# Antibody binding to an alanine-rich face of a response regulatory domain

A surface rich in alanine gives an antibody little to grip: its methyl groups are small and cannot form hydrogen bonds. The site here, on a response regulatory domain-containing protein from candidate phyla bacteria, combines such helical patches with aromatic and charged neighbors. Every binding effect described below, like every structure, comes from computation rather than measurement.

Target: MRATPLAGVRILLVDDDELVRDSLQEFFVECGAVVVAAASARAGLKAFTQAPPDVLVSDLRMPPGEDGFWLIAAVRALRPEQGGEVPAVAVTGDVIAASQAMAAGFHAVHGKPPRLPDLAALVARLAGVA

Starting antibody Fv: VH: EVQLLESGGRLVQPGGSLTLSCAASGFTVSSYYMSWLRQAPGKGLEWVSGISGGTGTTYYAASVKGRFTISRDNSKNTLYLQMNSLTADDTAVYYCAKALTGYIPVLGFDYWGQGTLVTVSS VL: DIQMTQSPSTLSASVGDRVNITCRASQSVYEFLAWYQQKPGKAPKFLMYKGDILGTGVPSRFSGSGSGTEFTLTISSLQPDDFATYYCQHGLYNPSTFGQGTKVEIK

Predicted structure:
Amino acid sequence: MRATPLAGVRILLVDDDELVRDSLQEFFVECGAVVVAAASARAGLKAFTQAPPDVLVSDLRMPPGEDGFWLIAAVRALRPEQGGEVPAVAVTGDVIAASQAMAAGFHAVHGKPPRLPDLAALVARLAGVA
Amino acid sequence: EVQLLESGGRLVQPGGSLTLSCAASGFTVSSYYMSWLRQAPGKGLEWVSGISGGTGTTYYAASVKGRFTISRDNSKNTLYLQMNSLTADDTAVYYCAKALTGYIPVLGFDYWGQGTLVTVSS
Amino acid sequence: DIQMTQSPSTLSASVGDRVNITCRASQSVYEFLAWYQQKPGKAPKFLMYKGDILGTGVPSRFSGSGSGTEFTLTISSLQPDDFATYYCQHGLYNPSTFGQGTKVEIK
């Protein structure tokens, strides 16, 4: 039995850490998702506007440049038909940043290192496929 | 075409309660972040409470948390503010406002009602 | 909470003057700052968002600049209709906060 809990779910993954980004992309693809990955908040927004995802998964700290707080604010500034109300998950190892992420417009926060089955279940729920 | 009309403001004794209403037309209240703001006589604008479009997540200023409750009735396209344990510091004109955006008010509030006066005095 | 501080609190000016109003945030709000105009006895009017984008029907003599923690509202040539109180506001986080206001009055 092979589970594909994210079959057809479009994910935009934004994380500046190449190893984390590659690992999460591989995991989400194995779950059946269609993944676009970006290494920065600016690249993430560009990819978002080109093809709005079903779920945004973003790191909060992405130096140098803009952070995940800027990214979520920029996304929330978009109209609904442009994906401005997209479900969004913050992935962070920073407890203080976690509490602030909900106030900034993320739907949920997941810790680092991620518990991959729990993260997949969360994304499935937010995408409306579970 | 967008209109917001607040009602329910009146004189109330300290410790009293009051419910404000905001009737909206020209847009769907549940699609936008909606907020109550206030302005004490001769003072500046203060954000009081907000409710997100879609999910209906509620937010409160520290000065009113635990005493005020924001809600909406989507069938009547109306926003409410239940105010309890009122004090003189709550005396203000209360405005209903619509954000440009649905989930958080990141771009600010493009439409405001004309306000309703709440006076808390013995 | 992000504190918003405006300067000056009151500004006296004549018709035709160039007017600058400053808004400072206690931490970065990136580009996500709005401006409002309010006349006595009236509700605030949406003037500008994202630091420099004019609201519907706002005259081109209004302009904005800045990002991060410091923003400026400029009126290039003050008109009689512009005597009012101006507020800045961020909506980046809950709670959303306003500056204390800048009253522009006739000299």

Antibody residues carry H: for the heavy chain or L: for the light chain, and target residues have no prefix. Numbering is sequential along each chain. Each candidate is built on the running best, initially the starting Fv, and its swaps carry forward only where stated.

## The helical face and its flanking loops

Candidate 1 is H:G102H + L:E31I. The glycine, in CDR-H3, grazes E85, while the CDR-L1 glutamate hydrogen-bonds to W70. Predicted affinity falls sharply, and no reliable pose emerges. Isoleucine cannot make that side-chain bond, and histidine may crowd a loop suited to glycine.

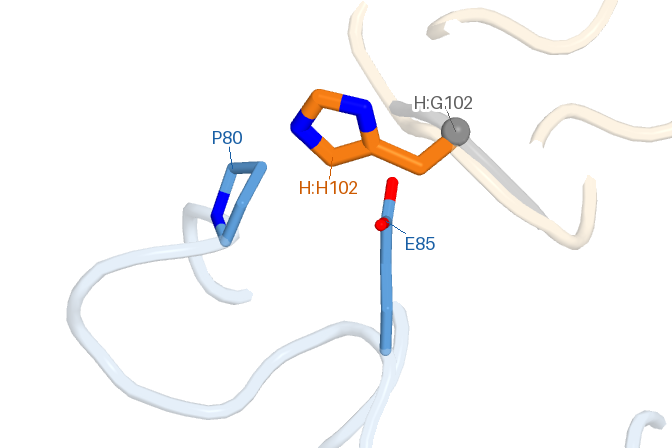
H:G102H is overlaid on the earlier pose near P80 and E85, with the old residue gray, the new one orange and target residues blue. Only one of the repeated predictions is pictured each time, with dashes for its possible hydrogen bonds; a bond that most other predictions lack is treated as absent in the text.

Candidate 2 combines H:Y103T + H:L107V + L:F32M. The tyrosine rests against R76, G105 and H107, the leucine against A77, and the phenylalanine against A73 and A74. The calculation strongly disfavors the set and leaves the pose uncertain. Shorter or more flexible side chains may cover this surface less well.

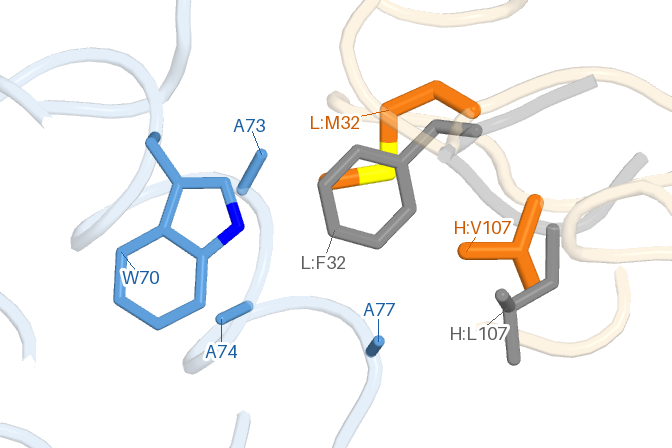
L:F32M and H:L107V are overlaid on the earlier pose beside W70, A73, A74 and A77.

In candidate 3, H:S31N + H:Y103D + H:L107Y replaces a CDR-H1 serine that brushes E85, the tyrosine on R76 and the leucine on A77. The modelled interface deteriorates greatly. The aspartate forms a salt bridge with R76 and the new tyrosine meets A77, while the asparagine finds no lasting partner. However, the antibody shifts, taking L:Y30 and L:Y93 off F69 and L:F32 off A74. The ion pair apparently cannot repay the lost packing.

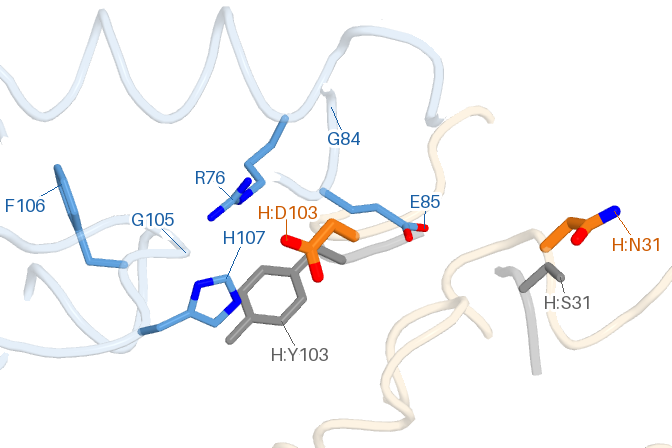
H:Y103D and H:S31N are shown with R76, E85, G105 and H107.

Candidate 4, H:L107S + L:F32K, changes the side chains covering A77 and the A73–A74 pair. Predicted affinity is far lower, with no dependable pose. Alanine methyl groups offer nothing to a hydroxyl or a charged amine, so burying these groups is probably costly.

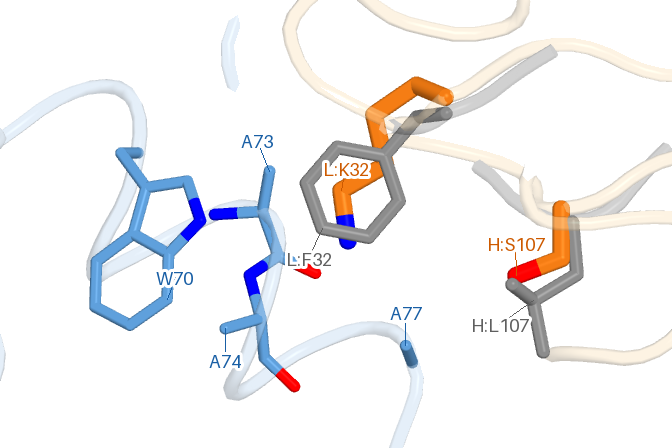
L:F32K and H:L107S are placed on the earlier pose near A73, A74 and A77.

Candidate 5 carries H:Y103F + H:L107H + L:Y93W. The heavy-chain residues lie on R76 and A77, and the CDR-L3 tyrosine touches F69 and A104. The combination is predicted to diminish binding greatly. Tryptophan adds Q100 and A103 to its contacts and histidine keeps A77, but phenylalanine gives up G105 and H:V106 loses A73. Wider contact in one loop may come at the expense of fit in another.

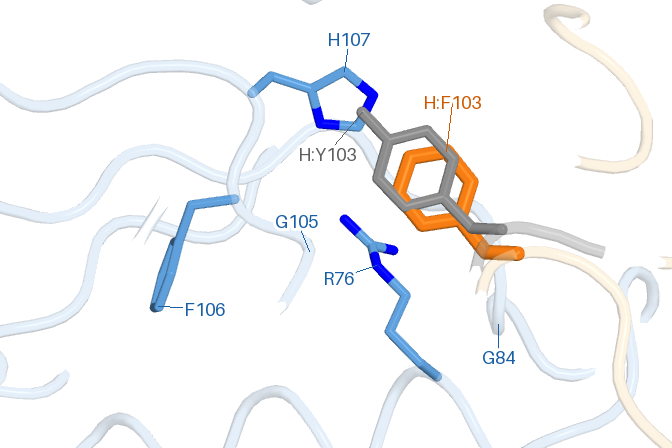
H:Y103F appears among R76, G105 and H107.

Candidate 6, L:Y30R + L:Y93F, alters both tyrosines on F69. L:Y30 also lies against W70 and hydrogen-bonds to D67. Predicted affinity drops steeply, and the pose is unresolved. Arginine could in principle pair with D67, but may be a poor substitute for a ring among aromatic neighbors.

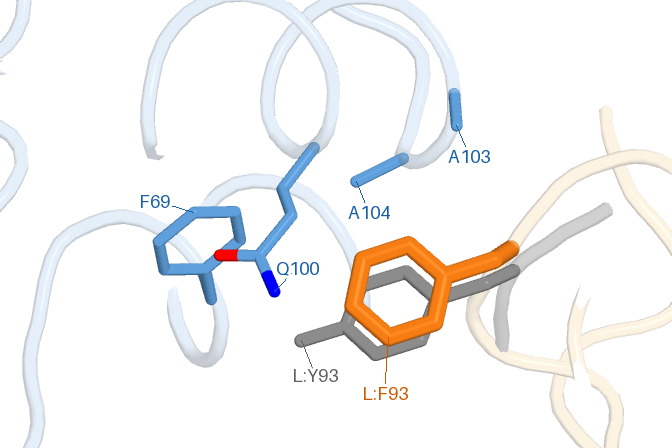
L:Y93F is drawn with F69, Q100, A103 and A104.

## CDR-L3 and the E85 rim

Candidate 7 is H:T101G + L:L92V + L:Y93R. The threonine sits on A77, the leucine skims A73, A103 and A104, and the tyrosine contacts F69 and A104. Predicted affinity rises, and all three swaps enter the running best. Arginine lies along A103 and A104, valine keeps the leucine's faint contacts, and glycine brushes R76 and L78. H:Y103 also gains a hydrogen bond to H107. The smaller residues may let the loops settle while arginine's aliphatic stem covers the alanines, though no single swap can be credited.

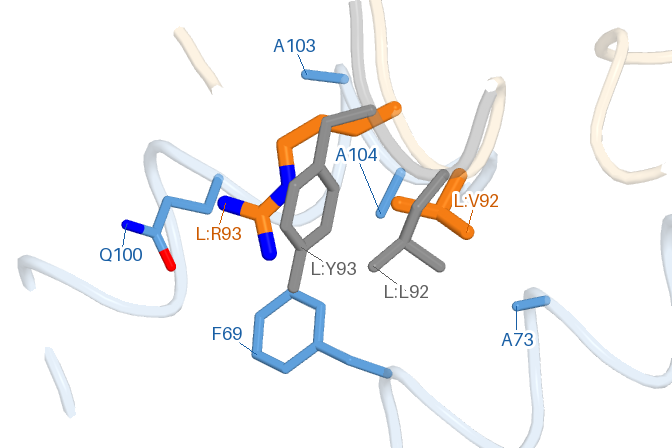
L:Y93R and L:L92V are shown with F69, A73, Q100, A103 and A104.

Candidate 8, H:G54A + H:G102F, replaces two glycines that lightly touch E85, the second also reaching P80. Predicted affinity is lower. Alanine remains peripheral, phenylalanine presses against P80 and E85, and H:I104 gains contact with A104. These additions do not explain the decline, which may reflect lost backbone freedom.

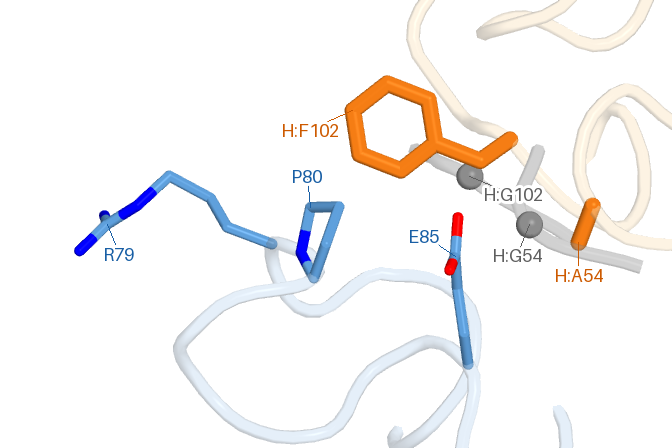
H:G102F and H:G54A appear beside R79, P80 and E85.

Candidate 9 makes H:V29F + H:S52D + L:V92Y. Neither heavy-chain residue has a steady target partner, and the light-chain valine only skims alanines. The modelled interface deteriorates markedly. The heavy-chain positions stay out of contact, while tyrosine reaches F69 and A73 and L:F32 picks up W70. The contacts offer no clear cause, although added bulk could strain the antibody's own loops.

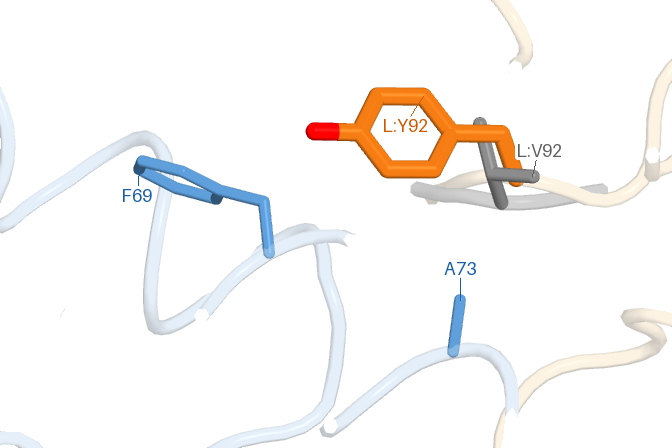
L:V92Y is drawn next to F69 and A73.

## CDR-L1 and the edges of the site

Candidate 10 is H:Y103F + L:Y30W + L:F32E. The tyrosines hydrogen-bond to H107 and D67, respectively, and the phenylalanine covers A73 and A74. This set is heavily disfavored by the calculation, which finds no trustworthy pose. Removing both hydroxyls and placing a carboxylate over alanines are plausible costs.

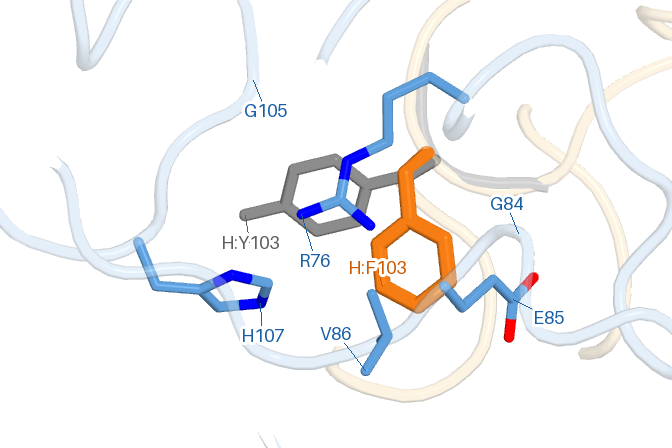
H:Y103F is superimposed on the earlier pose with R76, E85, G105 and H107.

Candidate 11, H:G53H + L:N94H, changes a CDR-H2 glycine that grazes E85 and an asparagine whose backbone hydrogen-bonds to that of A103. Predicted affinity is essentially unchanged, so the running best stands. H:H53 rests on E85, and L:H94 keeps the backbone bond while adding another to the A103 backbone. These contacts may only repay the cost of displacing water.

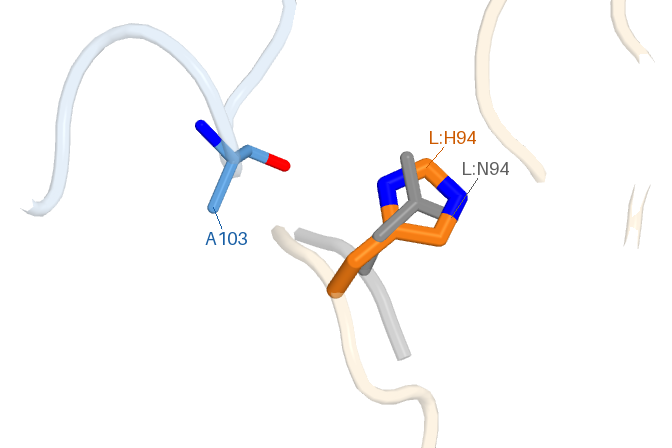
L:N94H is shown beside A103.

In candidate 12, H:G54D + H:G102R + L:Y30W replaces two glycines near E85 and the tyrosine that engages D67, F69 and W70. Predicted affinity falls a long way. Arginine forms a salt bridge with E85, aspartate has no stable contact, and tryptophan covers F69, W70 and A73 without bonding to D67. The antibody moves, bringing H:Y59 onto M102 and A103 but breaking the bond from L:E31 to W70. As in candidate 3, a new ion pair seems to be outweighed by disruption elsewhere.

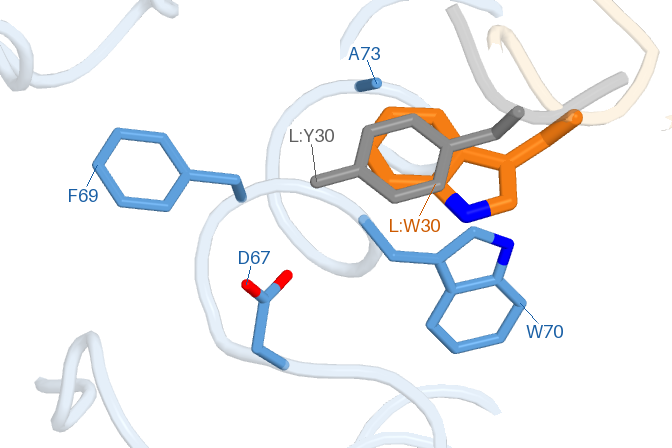
L:Y30W appears with D67, F69, W70 and A73.

## CDR-H3 and its neighboring loops

Candidate 13 is H:G101S + H:Y103E. The glycine brushes R76 and L78, while the tyrosine contacts R76, E85, G105 and H107, hydrogen-bonding to the last. The pair is predicted to boost binding and joins the running best. Serine touches R76 only lightly. Glutamate lies against R76 and E85 and preserves the H107 bond, and H:I104 gains packing against A104.

The positive charge of R76 may offset glutamate's closeness to the negative E85, although no salt bridge is modelled. Glutamate also reaches farther than the aspartate of candidate 3, which lacks the H107 bond. Since the accompanying swaps differ, that comparison is only suggestive.

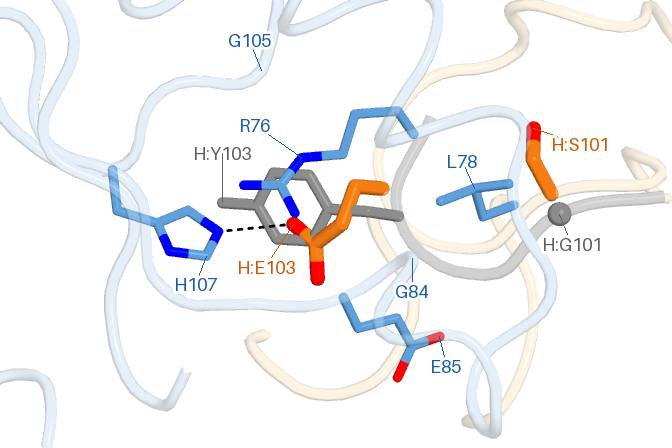
H:Y103E and H:G101S are drawn with R76, L78, E85 and H107.

Candidate 14 combines H:S31T + H:Y59W + L:Y30R. The first two residues make glancing contact with E85 and M102, whereas L:Y30 holds D67, F69 and W70. Predicted affinity is much lower, and no convincing pose is found. Loss of the light-chain tyrosine is a likely contributor, as this swap also appears in candidate 6.

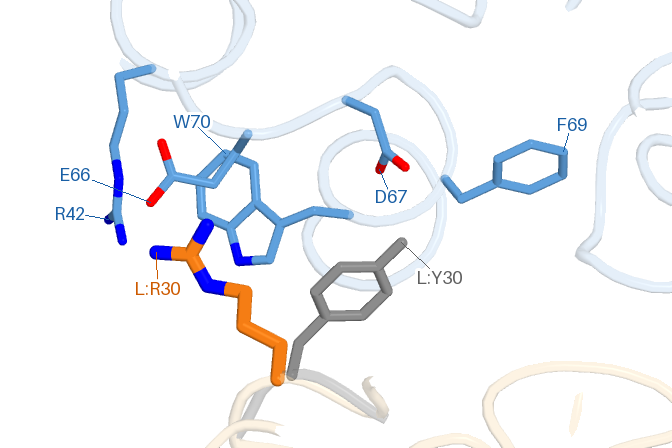
L:Y30R is overlaid on the earlier pose near D67, F69 and W70.

Candidate 15, H:S101I + H:G102A + H:L107F, enlarges two residues that skim R76 and E85, along with the leucine on A77. The calculation disfavors it by a wide margin. Without a reliable pose the cause is uncertain, but CDR-H3 may lack room for so much extra bulk.

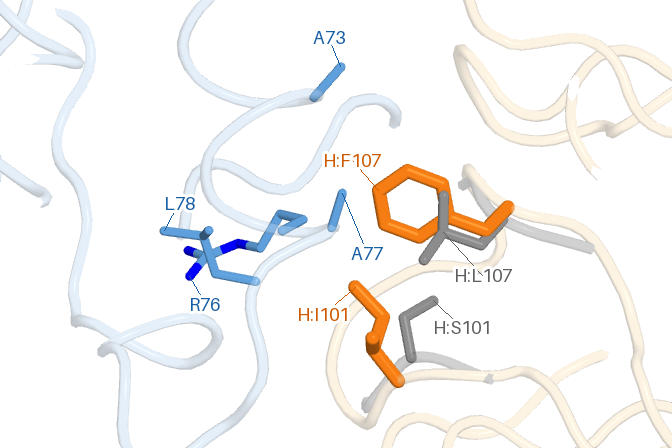
H:L107F and H:S101I are placed on the earlier pose with A73, R76, A77 and L78.

Candidate 16 makes H:L107V + L:N94L, at the leucine on A77 and the asparagine bonded through its backbone to A103. The modelled interface deteriorates severely, even though both contacts survive. H:S101 gains a bond to the R76 backbone and H:E103 is no longer close to E85, but H:I104 trades R76 and A104 for A103 and G105. This rearrangement may leave CDR-H3 less well seated.

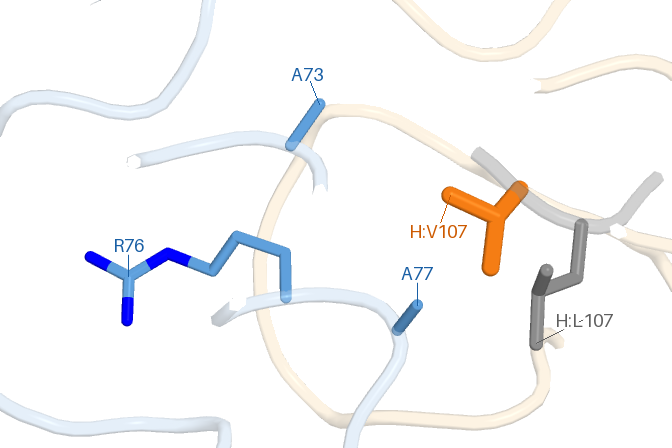
H:L107V is shown with A73, R76 and A77.

Candidate 17 is H:S31R + H:E103Y + H:I104E. The serine grazes E85, the glutamate bonds to H107, and the isoleucine spans R76 and A104. These swaps are predicted to diminish binding substantially. Arginine only brushes P80, while tyrosine turns toward P80 and G84 and hydrogen-bonds to E85. The new glutamate forms a salt bridge with R76 but leaves A104, and L:R93 loses a hydrogen bond to Q100. Nonpolar coverage at H:104 may be worth more than charge pairing.

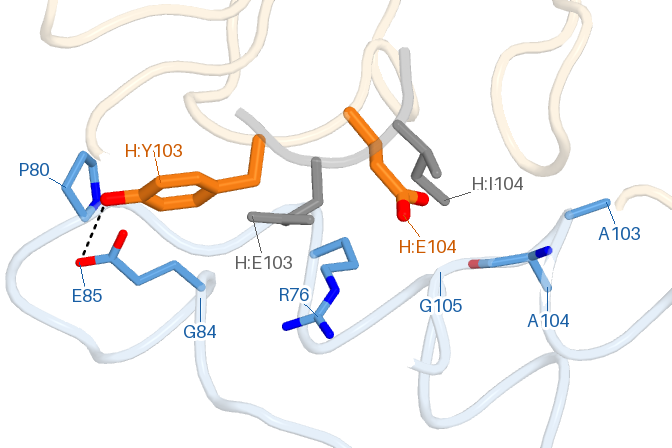
H:E103Y and H:I104E appear with R76, P80, G84, E85 and A104.

## The whole interface

The overall best is candidate 13, whose predicted affinity is far higher than that of the starting Fv and whose interface is modelled with confidence. It differs from the start by H:T101S + H:Y103E + L:L92V + L:Y93R.

Final Fv: VH: EVQLLESGGRLVQPGGSLTLSCAASGFTVSSYYMSWLRQAPGKGLEWVSGISGGTGTTYYAASVKGRFTISRDNSKNTLYLQMNSLTADDTAVYYCAKALSGEIPVLGFDYWGQGTLVTVSS VL: DIQMTQSPSTLSASVGDRVNITCRASQSVYEFLAWYQQKPGKAPKFLMYKGDILGTGVPSRFSGSGSGTEFTLTISSLQPDDFATYYCQHGVRNPSTFGQGTKVEIK

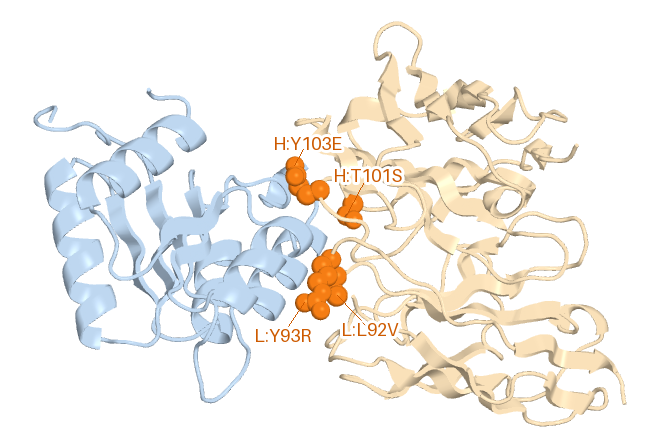
The final complex shows the target in pale blue and the antibody in pale orange, with side chains that differ from the start as orange spheres.

The predictions favor a nonpolar center: L:F32 over A73 and A74, H:V106 across A73, R76 and A77, H:L107 on A77, and H:I104 between R76 and A104. Around it they favor well-placed hydrogen bonds, from the aromatic L:Y30 to D67, L:E31 to W70, H:E103 to H107, and the L:N94 backbone to A103. At L:93, a long arginine both covers A103 and A104 and bonds to Q100. Compact residues appear to suit H:101 and L:92, and glycine suits H:102.

Every candidate that replaces L:Y30, L:F32, H:G102 or H:L107 is disfavored, although each also carries other swaps. The predictions therefore argue against placing charges on the central alanines, adding bulk merely to gain contact, or accepting a salt bridge that displaces existing packing.